Designing a minibinder against GrlR

The target is GrlR, a T3SS negative regulator from Bradyrhizobium.

Target sequence: MVFREAASMLVNGKYAAWFRTPLGEGTGTIILRDGNVSGTDTVMAYSGSYRQDGDDFSAEIAVTRHSAGQLSVFGIDDVDIALTGKSTGLTASCRGRSKQPPGMAFDATIIRMAD

Starting binder sequence: STLEEKVYELIKKNFILGELLKSFEELLANNLDDEEEIEEYIEIFVRVMGQMVKGLAGKENQELYEELKKVDVKEVVKEVLDEVIEEVKEAN

Predicted structure:
């Protein structure tokens, strides 16, 4: 943990994620590393990039299916999301919209896990 | 069982929330001497865990969800975690 100006920035590491759309909610895990995002839930994979400026966090995430099973919270298998949010060093709360389906609201909260 | 007990059982049964709780215990144990930082982490963790618990209950346990709508879920989660925090402090 950091006490200075970077205290609000997320460190490289593993995070638990909770996320929601109008169609449902889910959980998964992600890894943030040097501007790159990767992660999974039970049926979908996540990949993309993120940027930070103080406590401002933004990301562009591609979501694709990795396994047969239940529908994702987006209702389709290939989704691009643009999101923004605020971080507190160990957590971030984000909101965004999918590009497909167009304009679907997406909320997410992540919290740092021990490695 | 009490509301706190129902919440604790929900956390333990869910793979992600269960792993998150284990992670909380590890981070707490490794940082007991950084009191200002650990208290800040606990406050944030309670808030986030509360959000996750309420969301999970709404998906998987409608009866519990209806109970949680009537209370401040962060306070229920804090009650659950206070025992965990004490156990970690006593073990270390």
């Amino acid at each position: 943990m950091v006490f200075r100006e970077a205290a609000s920035m997320l460190v490289n590491g593993k995070y638990a994620a909770w996320f929601r759309t109008p169609l449902g909610e889910g959980t998964g895990t992600i890894i943030l590393r040097d501007g790159n995002v990767s992660g999974t839930d039970t049926v979908m994979a996540y990949s993309g990039s993120y940027r930070q400026d103080g406590d401002d966090f933004s990301a562009e995430i591609a979501v694709t299916r990795h396994s047969a099973g239940q529908l994702s919270v987006f209702g389709i298998d290939d989704v691009d999301i643009a999101l923004t949010g605020k971080s507190t060093g160990l957590t971030a709360s984000c909101r965004g919209r999918s590009k497909q389906p167009p304009g679907m609201a997406f909320d997410a909260t992540i919290i740092r896990m021990a490695d | 069982s009490t509301l706190e007990e129902k919440v604790y059982e929900l956390i333990k049964k869910n793979f992600i929330l269960g792993e998150l709780l284990k992670s909380f215990e590890e981070l707490l144990a490794n940082n007991l001497d950084d009191e200002e930082e650990i208290e800040e982490y606990i406050e944030i963790f309670v808030r986030v865990m509360g959000q996750m618990v309420k969301g999970l209950a709404g998906k998987e346990n409608q009866e519990l969800y209806e109970e949680l709508k009537k209370v401040d879920v962060k306070e229920v989660v804090k009650e659950v975690l206070d025992e965990v925090i004490e156990e970690v402090k006593e073990a270390n």

All structures and binding outcomes here are computed predictions, not measurements.

What does Y41E, in the binder's third helix, do to the starting design? Predicted affinity falls. Y41 rests against the target's loop residue L90, and a charged glutamate is probably a poor substitute for an aromatic ring beside leucine. The variant cannot be placed reliably on the target, so its contacts are unknown. The starting design remains the parent, the best design so far and the basis for the next trial.

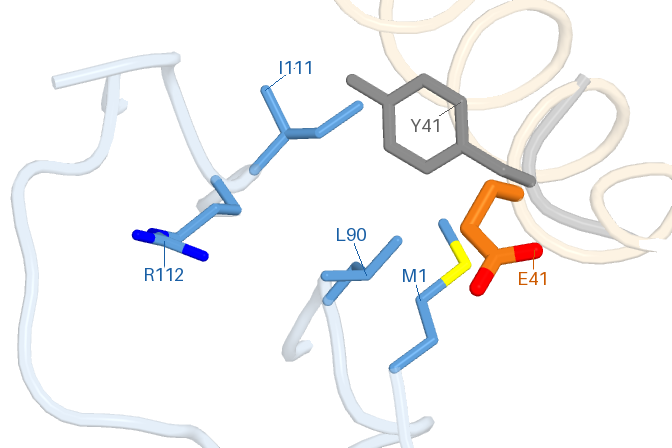
Y41E is overlaid on the parent's pose near target L90, I111 and R112, with the old side chain gray, the new one orange and target residues blue. Throughout, dashed lines are the polar contacts of just the one model drawn; only those that persist from model to model count as bonds in the text.

How does L27F, in the second helix, fare? It is predicted to bind far worse and is dropped. In the parent, L27 touches target A114. Phenylalanine is also hydrophobic, but its larger, rigid ring may not fit against this loop. No dependable pose is available to check that idea.

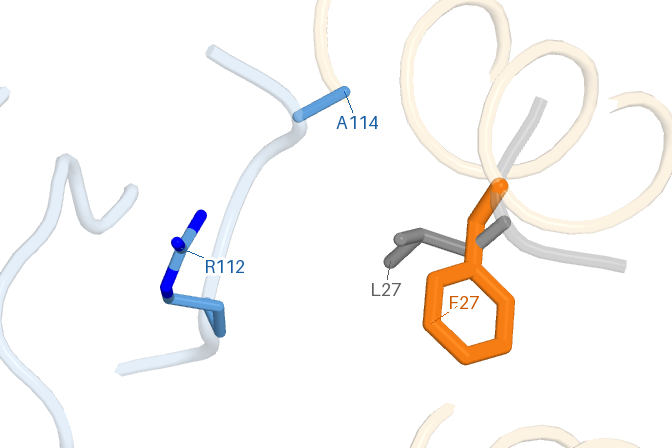
L27F is shown with target R112 and A114.

What happens when Y41R and K59R put two arginines in the third helix? Predicted binding is reduced, and the parent stays. Y41 normally meets target L90, while K59 hydrogen-bonds to the backbone of target E25. A charge at position 41 may again be unwelcome, but the variant's placement is uncertain and either change could be responsible.

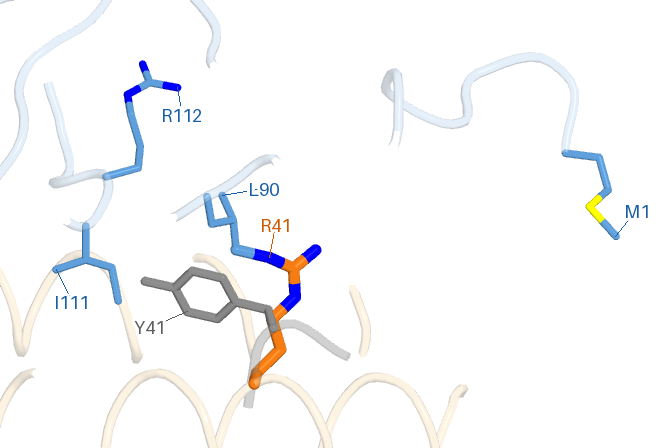
Y41R is shown with target M1, L90, I111 and R112.

What comes of pairing M52I with K59L in the same helix? The pair is predicted to destabilize the complex greatly and is discarded. Flexible M52 lies against target W18, a fit that branched isoleucine may not reproduce. Leucine also cannot make the lysine side chain's hydrogen bond to target E25. Without a trustworthy pose, both explanations remain inferences.

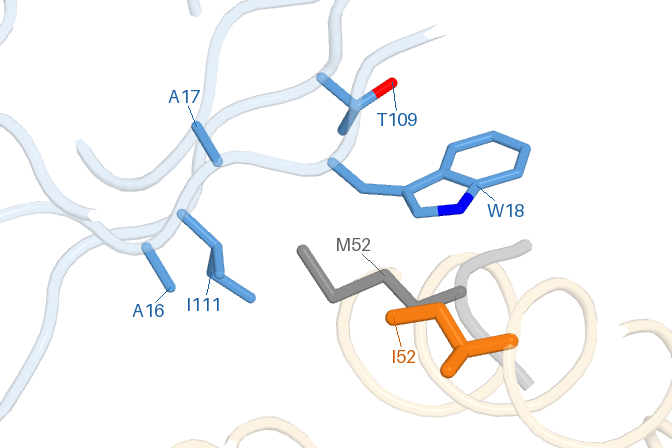
M52I appears beside target A16, W18, T109 and I111.

How do V48E and Q51Y, midway along the third helix, affect the design? Predicted affinity falls, so neither is kept. In the parent, V48 sits against target T109 and I111, and Q51 against target W18. Burying a charge on these strands could be costly, as could fitting in a bulky tyrosine, though the new contacts are unresolved.

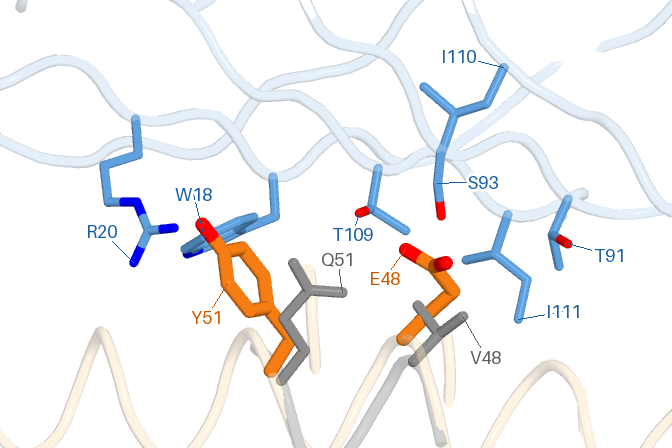
V48E and Q51Y are overlaid on the parent's pose near target W18, T109 and I111.

What if L20V and Y41L shorten a side chain on each of the two helices? This variant is predicted to bind worse and is set aside. L20 reaches target A16, and Y41 reaches target L90. The replacements are hydrophobic but may fall short of those partners. No reliable pose emerges, and the two effects cannot be separated.

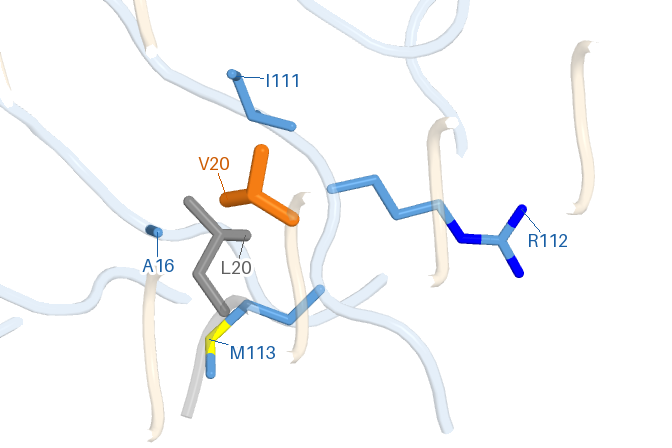
L20V is drawn with target A16, I111 and M113.

What does E26D do in the second helix? Predicted binding is essentially unchanged, and the parent is retained. E26 leans on target A114, whereas the shorter aspartate keeps the charge but only grazes that residue. This suggests that the contact contributes little.

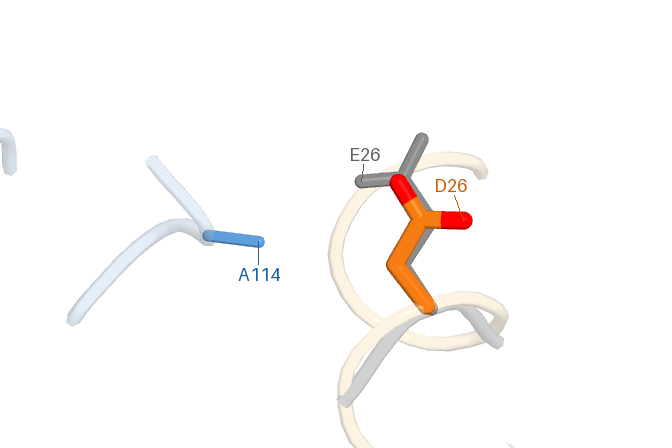
E26D is shown beside target A114.

How does the binder respond to E19L in the second helix with Y41I in the third? Predicted affinity falls sharply, and both are dropped. E19 only brushes target M113, while Y41 covers target L90. The variant has no convincing placement, so the contacts cannot say whether losing the charge or the ring matters more.

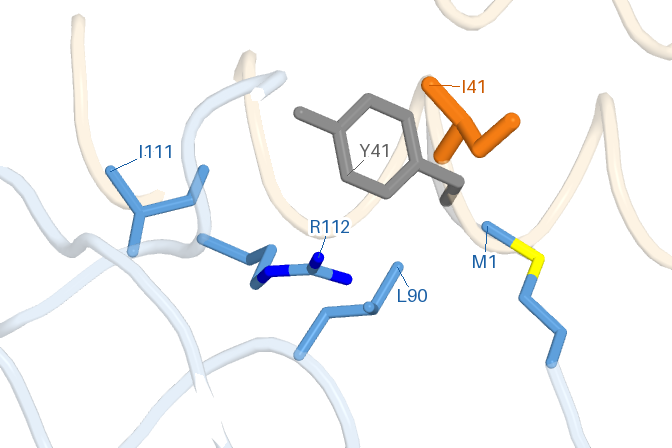
Y41I is overlaid on the parent's pose near target L90, I111 and R112.

What about L56M, late in the third helix? It is predicted to diminish binding and is not kept. L56 has no consistent contact with the target, and the methionine variant cannot be positioned with confidence. The contacts do not explain this result.

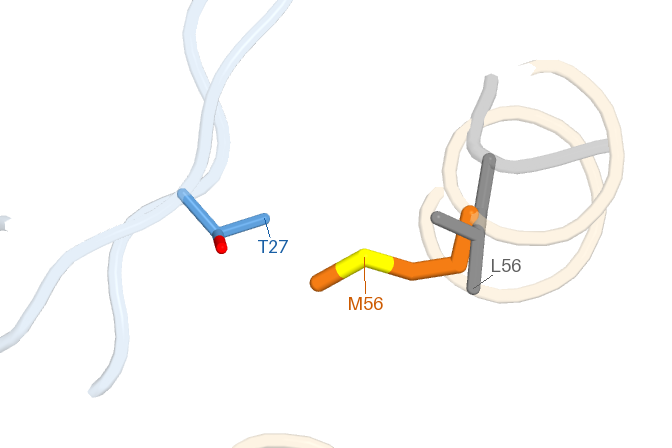
L56M appears with target T27.

What follows from E37D and I44P, early in the third helix? Predicted binding is improved, and this variant becomes the parent. E37 skims target M1, whereas D37 has no lasting contact. P44 keeps the contact that isoleucine makes with target T91, and binder I16 gains one with target G28. Proline restricts the backbone and can bend a helix, so it may adjust how the binder sits, but neither change is tested alone.

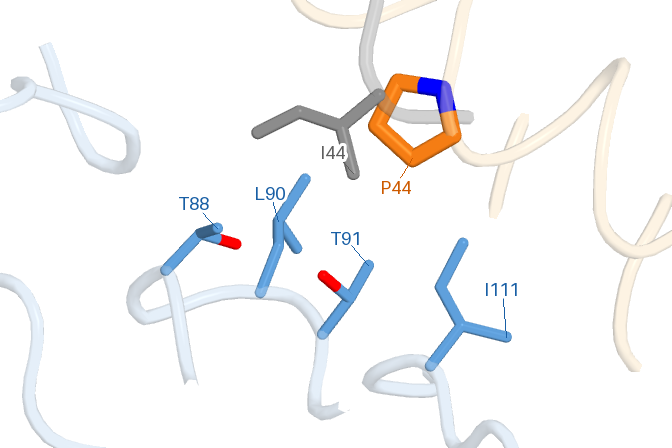
I44P is shown with target T88, L90, T91 and I111.

What do two glutamines, E26Q and F45Q, do to this parent? They are predicted to destabilize the complex severely and are discarded. E26 contacts target A114, and F45, on the third helix, lies against target I111. Since position 26 tolerates aspartate, losing the hydrophobic ring at 45 seems the likelier cause, although the changes come together and the new pose is uncertain.

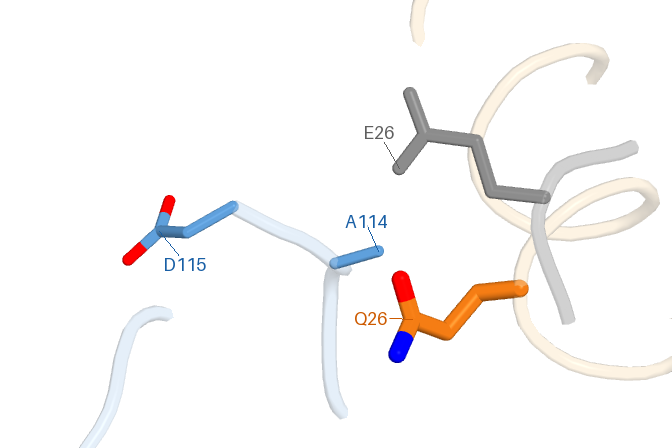
E26Q is overlaid on the parent's pose beside target A114 and D115.

What happens when G55E adds a side chain to the third helix? Predicted affinity rises greatly, and the change joins the parent. Glycine hardly reaches target E25, but glutamate lies against target T27 and hydrogen-bonds to both its backbone and its side chain. A carboxylate can accept bonds from an amide and a hydroxyl, which plausibly anchors the helix to this strand.

The binder also shifts. Its I16 moves from target T27 and G28 to M113, its S23 trades contact with M113 for a hydrogen bond to the backbone of target R112, and its L27 meets target L90. Some of the gain may come from this rearrangement.

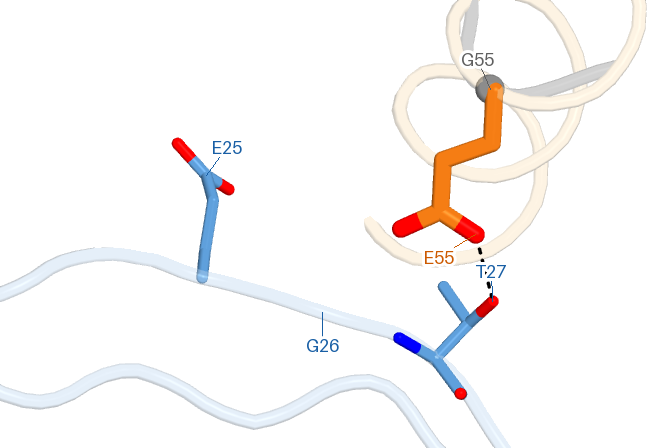
G55E is shown near target E25, G26 and T27, with the old binder overlaid on the new pose.

How does L27F fare alongside G58A, a change late in the third helix? The pair is predicted to bind worse, so the parent stands. L27 now nestles against target L90, while F27 makes only glancing contact, suggesting that the ring fits poorly. Neither glycine nor alanine at 58 engages the target consistently.

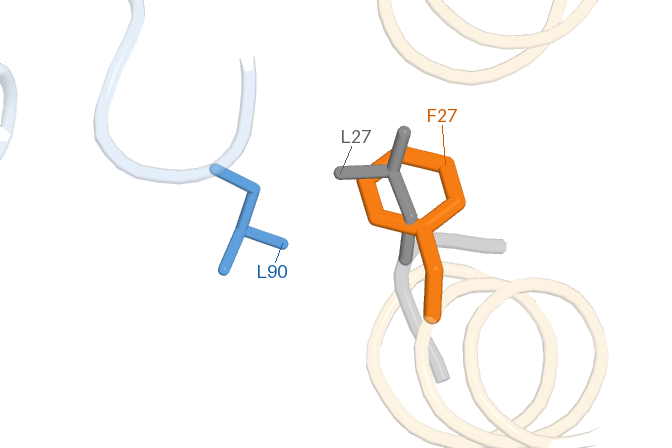
L27F is drawn beside target L90.

What is the effect of removing two charges with E19Q and R47Q? Predicted binding is reduced, and neither is carried forward. E19 touches target M113 and A114; Q19 keeps the M113 contact and forms a backbone-to-backbone hydrogen bond with A114. On the third helix, Q47, like R47, lies against target W18 and hydrogen-bonds to target T109. Such similar contacts leave the loss unexplained.

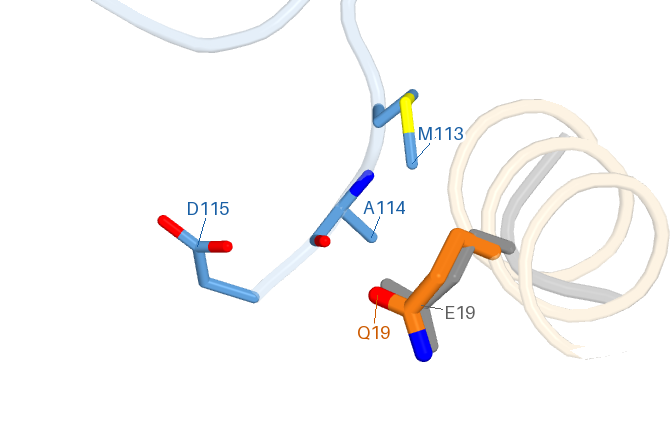
E19Q appears with target M113, A114 and D115.

What does L27F do alone in the current parent? Predicted affinity falls steeply, and the change is rejected. Leucine's fit against target L90 gives way to a complex with no well-defined pose. Phenylalanine is thus disfavored both before and after the binder's shift. The milder loss in the previous trial suggests that G58A partly cushions it, for reasons the contacts do not reveal.

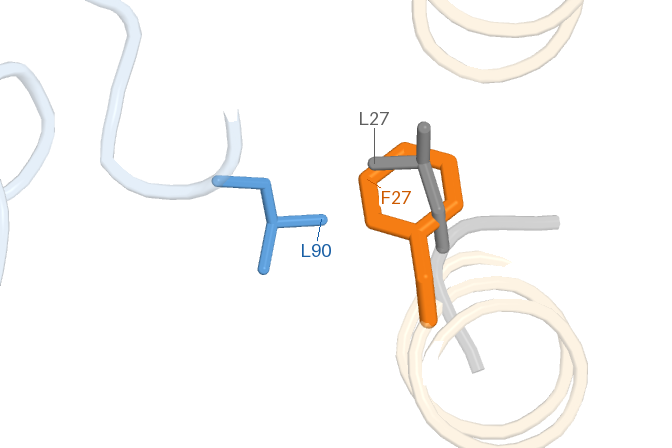
L27F is shown with target L90.

What results from K22E in the second helix and Q51K in the third? Together they are predicted to diminish binding greatly, and the parent stays. Position 22 loses a faint contact with target A114. Q51 spreads across target W18, E25, G26 and T27, whereas K51 keeps W18 and forms a salt bridge with E25. Binder R47 also loses target W18, although binder E19 gains a salt bridge with target K14 and binder S23 gains contact with target M113 and A114. The new charge pairs apparently cannot replace the close fit along the strands, but neither change is isolated.

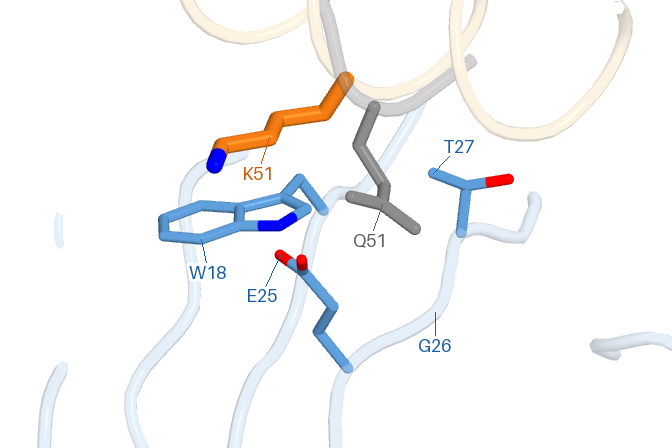
Q51K is drawn with target W18, E25, G26 and T27.

How does I16D, in the second helix, affect the complex? It is predicted to bind far worse and is dropped. I16 makes a hydrophobic contact with target M113, while aspartate merely grazes target A114. The binder shifts, separating its E19 from target M113 and its L20 from target A16, and breaking the hydrogen bond from its S23 to target R112. Binder N14 gains a backbone hydrogen bond with A114, and binder F15 meets target A16 and I111, seemingly without making up the loss.

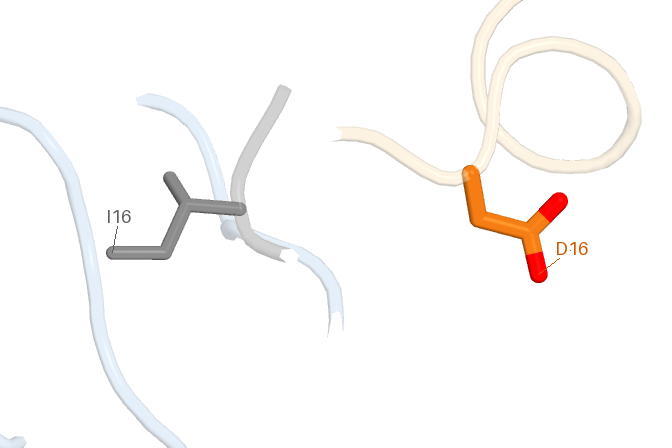
I16D is shown with the old binder overlaid on the new pose and no target residue near enough to draw.

What happens with S23T and R47E together? Predicted binding is greatly reduced, and neither is kept. T23 preserves serine's hydrogen bonds to the backbone of target R112 and A114. E47 still touches target W18 but lacks arginine's hydrogen bond to target T109, and binder M52 loses contact with target A16. This points toward the charge reversal at 47, though threonine's added bulk may contribute.

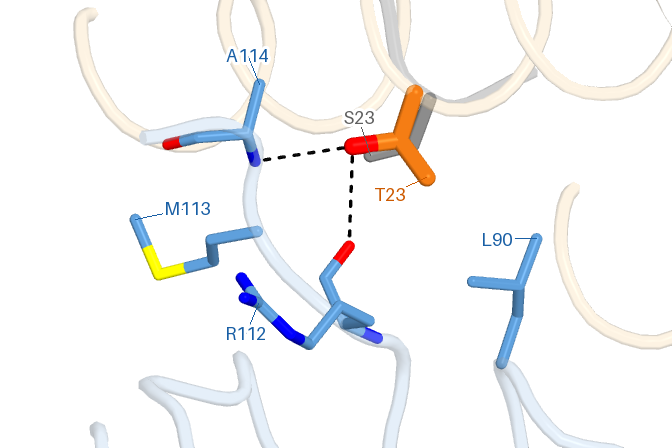
S23T appears with target L90, R112, M113 and A114.

The best design overall carries E37D, I44P and G55E. It is predicted to bind far better than the starting design, and its interface is modelled with confidence.

Final binder sequence: STLEEKVYELIKKNFILGELLKSFEELLANNLDDEEDIEEYIEPFVRVMGQMVKELAGKENQELYEELKKVDVKEVVKEVLDEVIEEVKEAN

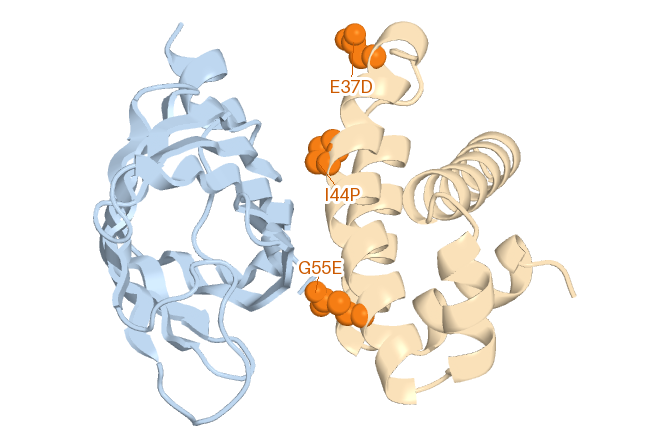
The whole final complex shows the target in pale blue and the binder in pale orange, with side chains that differ from the start as orange spheres.

Against GrlR, the predictions favor a hydrophobic center bordered by hydrogen bonds. Binder L20, F45, V48 and M52 together cover the target's strands around A16, W18 and I111. Aliphatic I16 and L27 meet the target's loop residues M113 and L90, with binder E19 also lying along M113 and A114.

Among the polar positions, glutamate at 55, bonded to target T27, has the clearest support. The models also favor keeping a small hydroxyl at 23 for the backbone of target R112 and A114, arginine at 47 for target W18 and T109, and glutamine at 51 for target W18 and E25 through T27, although these are only tested in paired changes. D37 and P44 are favored as a pair.

The predictions argue against aspartate at 16, phenylalanine at 27, methionine at 56 and replacing Y41. Less directly, they discourage polar or charged side chains at 45 and 48, and trading a broad, close fit for a new salt bridge.